# Minibinder substitutions against a DinB-like protein

The target was a DinB-like domain-containing protein from Mycobacteriaceae.

Target sequence: MGALIKHVTNCQRGWMQRVAAAPELCERDKRPMDSQAADYQNEFVMRTDETLADLLAAFDKQNAETMRLLESVDLGAAVPVPHDVPWFPSDVAAWSVRWVFFHMIEELARHAGHGDIIRESIDGATLYELLAGLEDWPATEWLTPWKPPTHR

Starting binder sequence: SLFQAAAELDQGLMFFADNPGDPKELRKAFKKLLKTASEILRDLADPDADPRDIARKEFKLYRQAQDVLVKEAEAAGPEALAMVMQFMN

Co-folded model of the target and the binder:
């Protein structure tokens, strides 16, 4: 979980730097492609001097900064798409700030899904079983609504 | 996922400068979405979290996203609304 928290924090920071620089190309995106790729890969590795508590504190700090920027940012403003790297679309001139926020939320939700797979591997309860129990779905051959253990 | 659909829909709508949804309401919606998603990630990092609370927040995130998509699609027009209604059913 620490590596996922580190990754989503850095993704959010990068997107907010692009929003803050708009309509100018962000300084982050002016760097050489090899330097950007190396930094991205290091975001997936939790170093031995990093603790989960520190990574969660950085996550909370970045979330607070994102909330502050959201208060005043122009949601219709154009964010330049870097064209000199292969991981961004070559046929889109700009994103809207509104698109960036939808994309960031998708990133958080996708990585929450990865974290949920890890949780399921530990406790055996699938998200669909939990949702079926929560919404009172009828039991089927393929899906049993989850119930808490009888011990508390 | 619903959020992938939301991002794709917004990308199609982003050039309709004359009909964005109410900026105040959209900012409120984004705050709710970011808060709920962040709480899910924190709970997933907590070994003592009740998995039912995580599922409630996932369902809440789904409903919040659905509400935003409908509002943005209504502002964009009937073609966009029809697309959103297809994703929901």
């Amino acid at each position: 979980m620490g590596a996922l928290i580190k990754h989503v924090t850095n993704c959010q920071r990068g997107w907010m730097q692009r929003v803050a620089a708009a309509p100018e190309l962000c300084e982050r995106d002016k760097r050489p492609m090899d330097s950007q790729a190396a930094d991205y890969q290091n975001e997936f590795v939790m170093r031995t001097d990093e603790t989960l508590a520190d990574l969660l504190a950085a996550f909370d700090k970045q979330n607070a900064e994102t909330m502050r920027l959201l208060e005043s940012v122009d949601l219709g403003a154009a964010v330049p798409v870097p064209h000199d790297v292969p991981w961004f679309p070559s046929d889109v001139a700009a994103w809207s700030v509104r698109w960036v926020f939808f994309h960031m939320i998708e990133e958080l939700a996708r990585h929450a899904g990865h974290g949920d797979i890890i949780r399921e591997s530990i406790d055996g309860a699938t998200l669909y079983e939990l949702l079926a129990g929560l919404e009172d779905w009828p039991a089927t051959e393929w899906l049993t609504p989850w119930k808490p253990p009888t011990h508390r | 996922s619903l959020f992938q659909a939301a991002a794709e829909l917004d990308q199609g709508l982003m050039f309709f400068a004359d009909n964005p949804g109410d900026p105040k309401e959209l900012r409120k919606a984004f705050k709710k979405l970011l808060k709920t998603a962040s709480e899910i990630l924190r709970d997933l990092a907590d070994p003592d979290a009740d998995p039912r609370d995580i599922a409630r927040k996932e369902f809440k995130l789904y409903r919040q996203a659905q509400d935003v998509l409908v509002k943005e699609a209504e502002a964009a027009g009937p073609e966009a609304l029809a697309m959103v209604m297809q994703f929901m059913n």

All structures and changes in binding described here were predicted computationally, and none was measured.

## 1. L26F+R27I+L33Y+R52Y

This mutant had lower predicted affinity than the starting binder, which remained the template for further substitutions. In binder helix 2, I27 lost arginine's hydrogen bonds to the backbone of target L70 and V73, and binder K31 lost its salt bridge to target E71. These losses may have outweighed the new backbone hydrogen bonds made by both tyrosines.

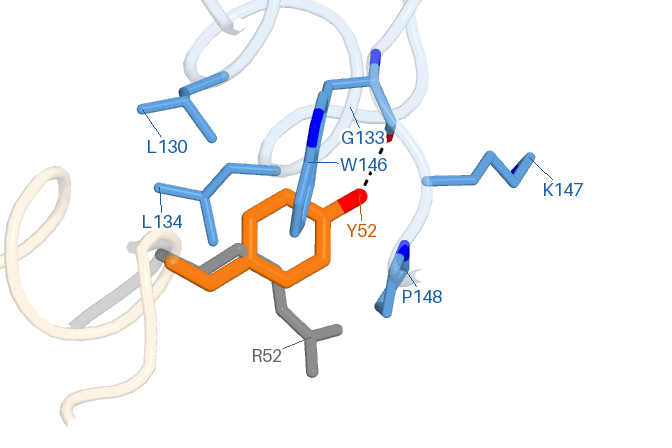
R52Y near target L130, L134, W146 and P148, with the old side chain gray, the new one orange and target residues blue. Only one of the repeated predictions is pictured each time, with dashes for its possible hydrogen bonds; a bond that most other predictions lack is treated as absent in the text.

## 2. L26F+K31R+L41D+A55E

Predicted affinity fell, and the template was kept. In helix 2, L41 had rested against target F59, L108 and A112, but aspartate reached only F59. In helix 3, E55 lost alanine's contact with target L130, and the binder shifted. Both carboxylates probably suited these nonpolar surfaces poorly.

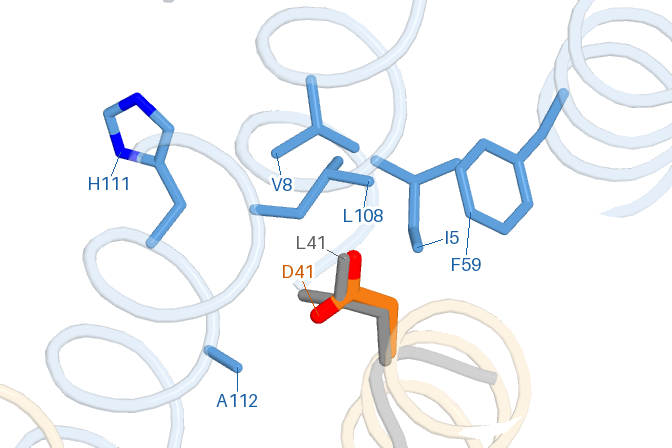
L41D beside target F59, L108 and A112.

## 3. L34R+L41E

The pair gave far lower predicted affinity and was discarded. The two helix 2 leucines had covered a hydrophobic surface including target F59, M67, F101, I105 and L108. The mutant could not be placed reliably, but the cost of burying charges there is a plausible cause.

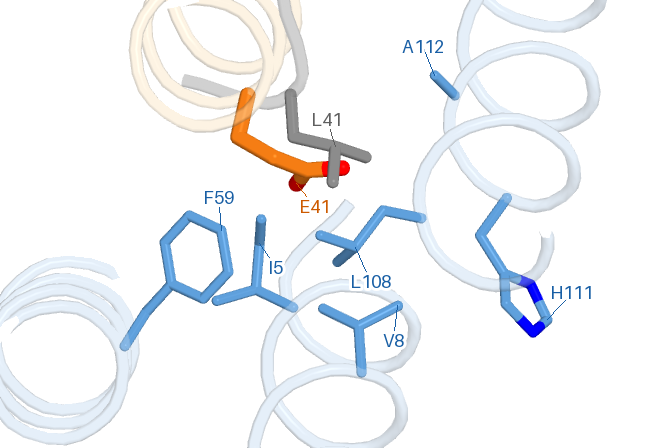
L41E laid onto the template's pose, near target F59, L108 and A112.

## 4. L44F+R52K

Lower predicted affinity ruled out this mutant. F44, in helix 2, kept leucine's contacts and added target M1. In helix 3, however, K52 lost arginine's packing against target W146 and P148, perhaps because lysine lacks the flat guanidinium group that lies well against rings.

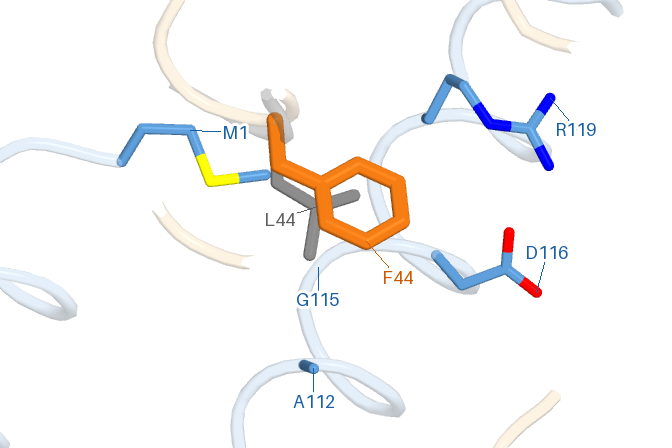
L44F among target M1, A112, G115, D116 and R119.

## 5. L33I+F59R

Predicted affinity was higher, and this mutant became the template. I33, in helix 2, still touched target I105. In helix 3, R59 preserved phenylalanine's contact with target L131 and added a salt bridge to target E135. Arginine's long chain and charged tip seemed to suit this mixed surface, although neither substitution was tested alone.

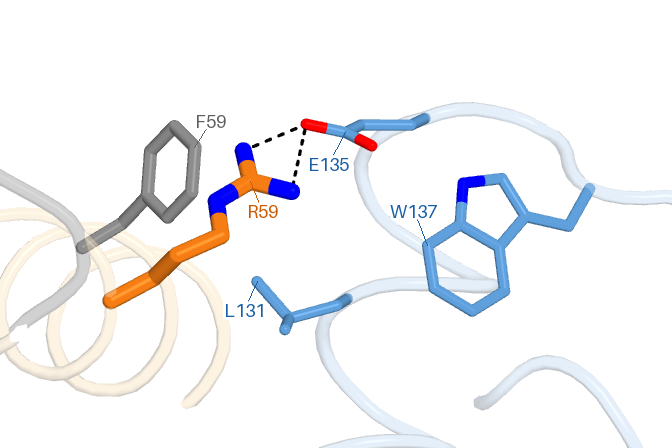
F59R beside target L131, E135 and W137.

## 6. L26I+S38E+L44E+R52K

These substitutions sharply lowered predicted affinity and were dropped. Along helix 2, E38 lost serine's hydrogen bond to target N63 and lay near target D60, while E44 approached target D116, suggesting repulsion at both sites. I26 lost contact with target R98 and F102, K52 again found no stable partner, and the binder moved.

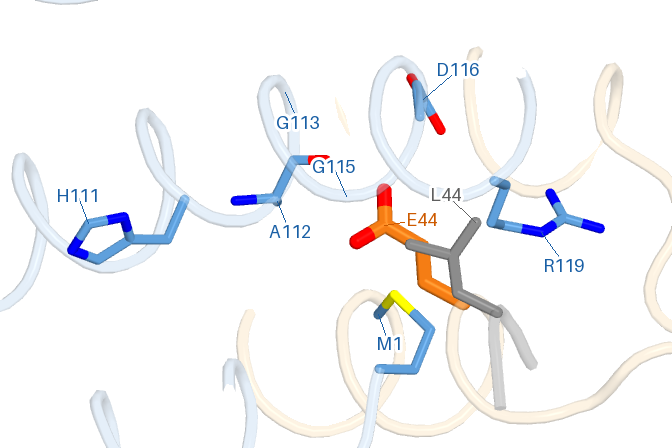
L44E near target M1, G115, D116 and R119.

## 7. D22Q+E58M

Predicted affinity was essentially unchanged, so the template stood. Loop position 22 had no lasting target contact in either form. In helix 3, M58 removed a negative charge near target D116 and reached target L127. Any benefit may have been offset as binder M14 and A17 lost contact with target F102.

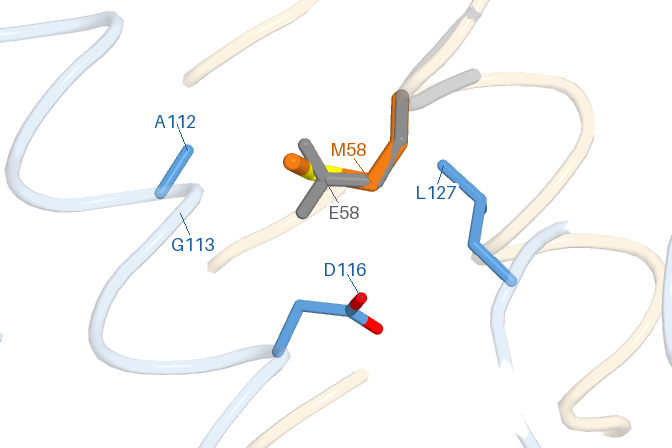
E58M beside target A112, D116 and L127.

## 8. F3A+I40T+R42L+R52L

The mutant was set aside with lower predicted affinity. The smaller A3 in helix 1 and T40 in helix 2 only grazed target G113 and A112, respectively. L42 could not keep arginine's salt bridge to target D60, and L52 no longer reached target P148. Any of these losses could have contributed.

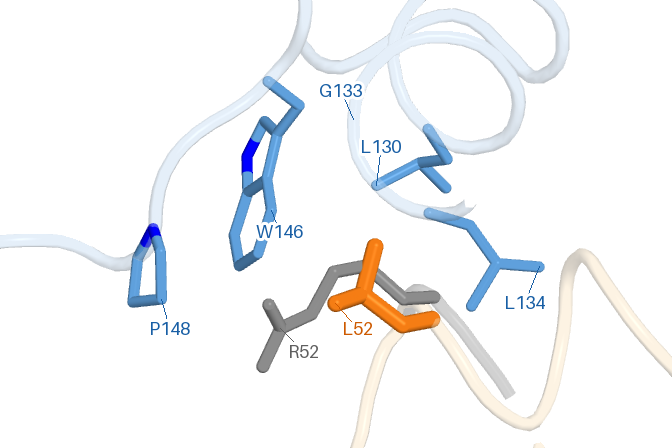
R52L near target L130, L134, W146 and P148.

## 9. E8Q+E74K

Predicted affinity rose, making this the new template. Neither position, in helices 1 and 3, made steady target contact before or after, so direct contacts did not explain the gain. The binder's less negative charge may have helped, as may small rearrangements in helix 1, where D10 eased away from target E106.

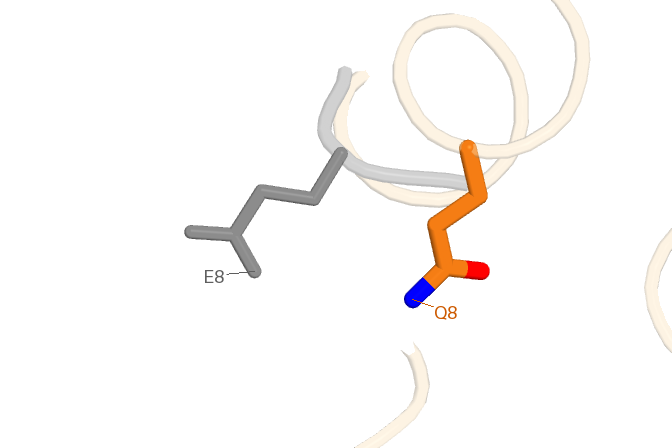
E8Q, with no target residue close enough to be drawn.

## 10. F16Y+V68N

This pair lowered predicted affinity and was not retained. Near the end of helix 1, residue 16 exchanged packing against target F102 for a backbone hydrogen bond to target R98. In helix 3, N68 still touched that phenylalanine, but its polar amide was probably a poorer partner than valine.

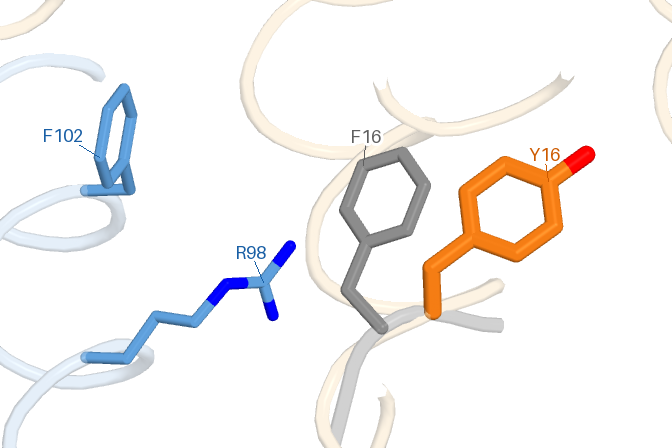
F16Y beside target R98 and F102.

## 11. A6N+F30Y

Predicted affinity stayed about level, and neither substitution was adopted. In helix 2, Y30 kept phenylalanine's contacts, including target L70, F101 and I105, and added target M67, suggesting room for a hydroxyl. In helix 1, N6 touched target A109 in place of E106 and R110.

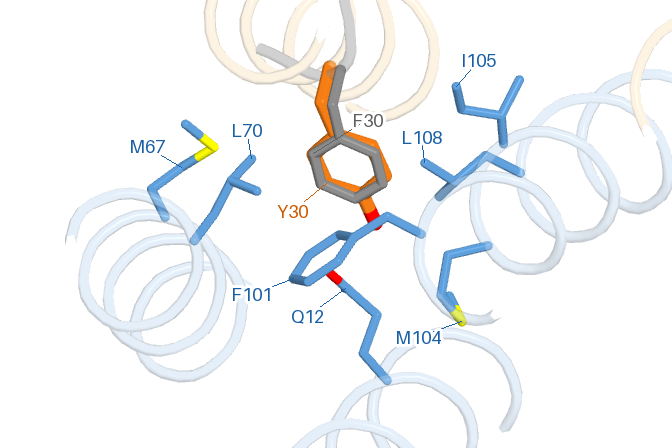
F30Y among target M67, L70, F101, M104 and I105.

## 12. G21W+R42W

With two added tryptophans, predicted affinity was lower and the template stayed. W21 found no stable partner and replaced a glycine that may have helped its loop turn. In helix 2, W42 touched target L56 and D60 but gave up the salt bridge to D60, as L42 had.

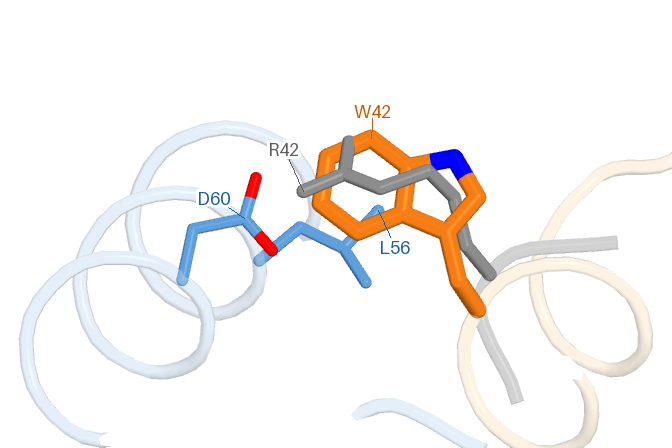
R42W beside target L56 and D60.

## 13. A7Q+D10A+A45R+V68L

Higher predicted affinity made this mutant the template. In helix 1, Q7 reached target E106 and R110, where alanine had made no steady contact. A10 removed a carboxylate near E106 and packed against it and target I105, plausibly relieving repulsion. R45 traded target L52 for M1 and G2, while L68 only brushed target F102 and I105. No single substitution could be credited.

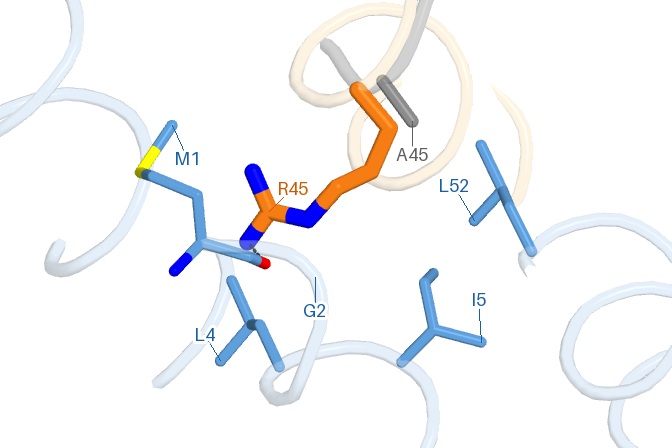
A45R near target M1, G2 and L52.

## 14. Q11R+L13F+F30W+E58D

Predicted affinity dropped steeply, and the mutant was rejected. In the template, Q11 had hydrogen-bonded to target E106, L13 had touched target F102, and F30 had occupied the hydrophobic patch around target F101. The larger residues may have crowded these sites, but without a dependable pose the cause remained uncertain.

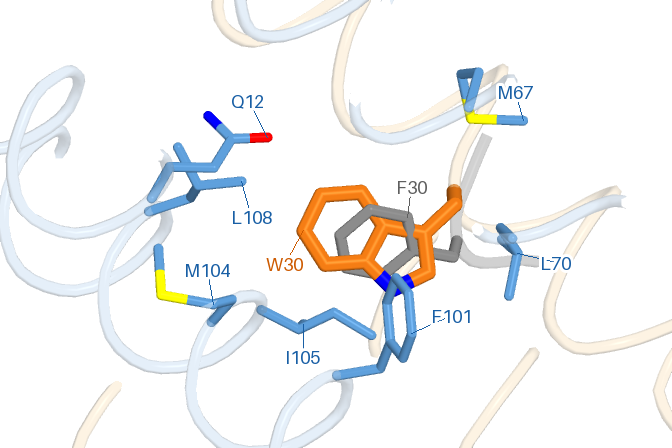
F30W with target M67, L70, F101, M104 and I105.

## 15. A10D+S38Q

The template was kept because predicted affinity was lower. Restoring D10 put a negative charge back beside target E106 and lost the contact with target I105. In helix 2, Q38 hydrogen-bonded to target Q12 instead of N63 and left target F59. Both changes may have been costly.

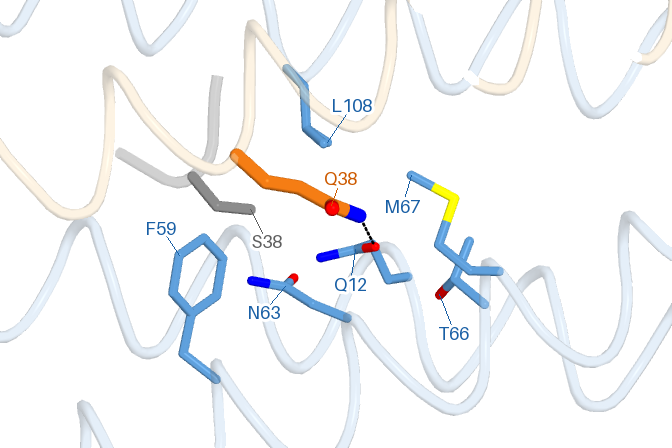
S38Q near target Q12, F59 and N63.

## What the predictions favored

The best design was mutant 13, carrying A7Q+E8Q+D10A+L33I+A45R+F59R+V68L+E74K. Its predicted affinity was far higher than the starting binder's, and its interface was modelled with confidence.

Final binder sequence: SLFQAAQQLAQGLMFFADNPGDPKELRKAFKKILKTASEILRDLRDPDADPRDIARKERKLYRQAQDLLVKEAKAAGPEALAMVMQFMN

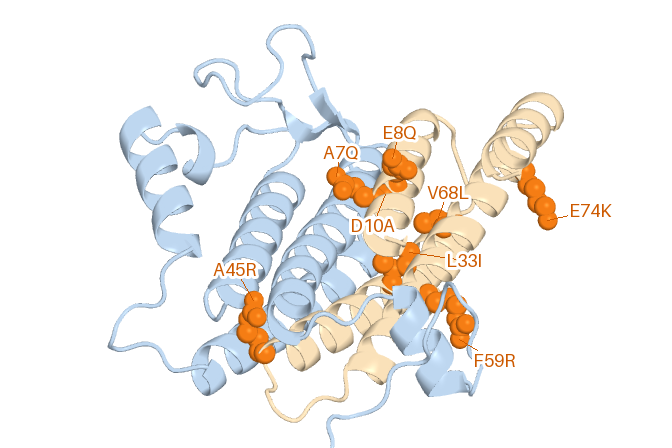
The final complex, with the target pale blue, the binder pale orange and side chains that differ from the start as orange spheres.

Binder helix 2 carried the hydrophobic center of the interface. The predictions favored aliphatic residues at 33, 34, 41 and 44, and phenylalanine at 30, where tyrosine also appeared tolerated. Around this center, they favored binder S38 for hydrogen bonding to target N63, and arginines at 27 for the target L70 backbone, 42 for target D60, 52 for target W146 and P148, and 59 for target E135. In helix 1, they favored F3 for packing and uncharged residues at 7, 10 and 11 facing target E106.

Although these substitutions were tested only in combination, the predictions argued against charges at binder 34 and 41, against replacing R42 or R52, and against acidic residues at binder 10, 38 and 44, which faced target E106, D60 and D116, respectively.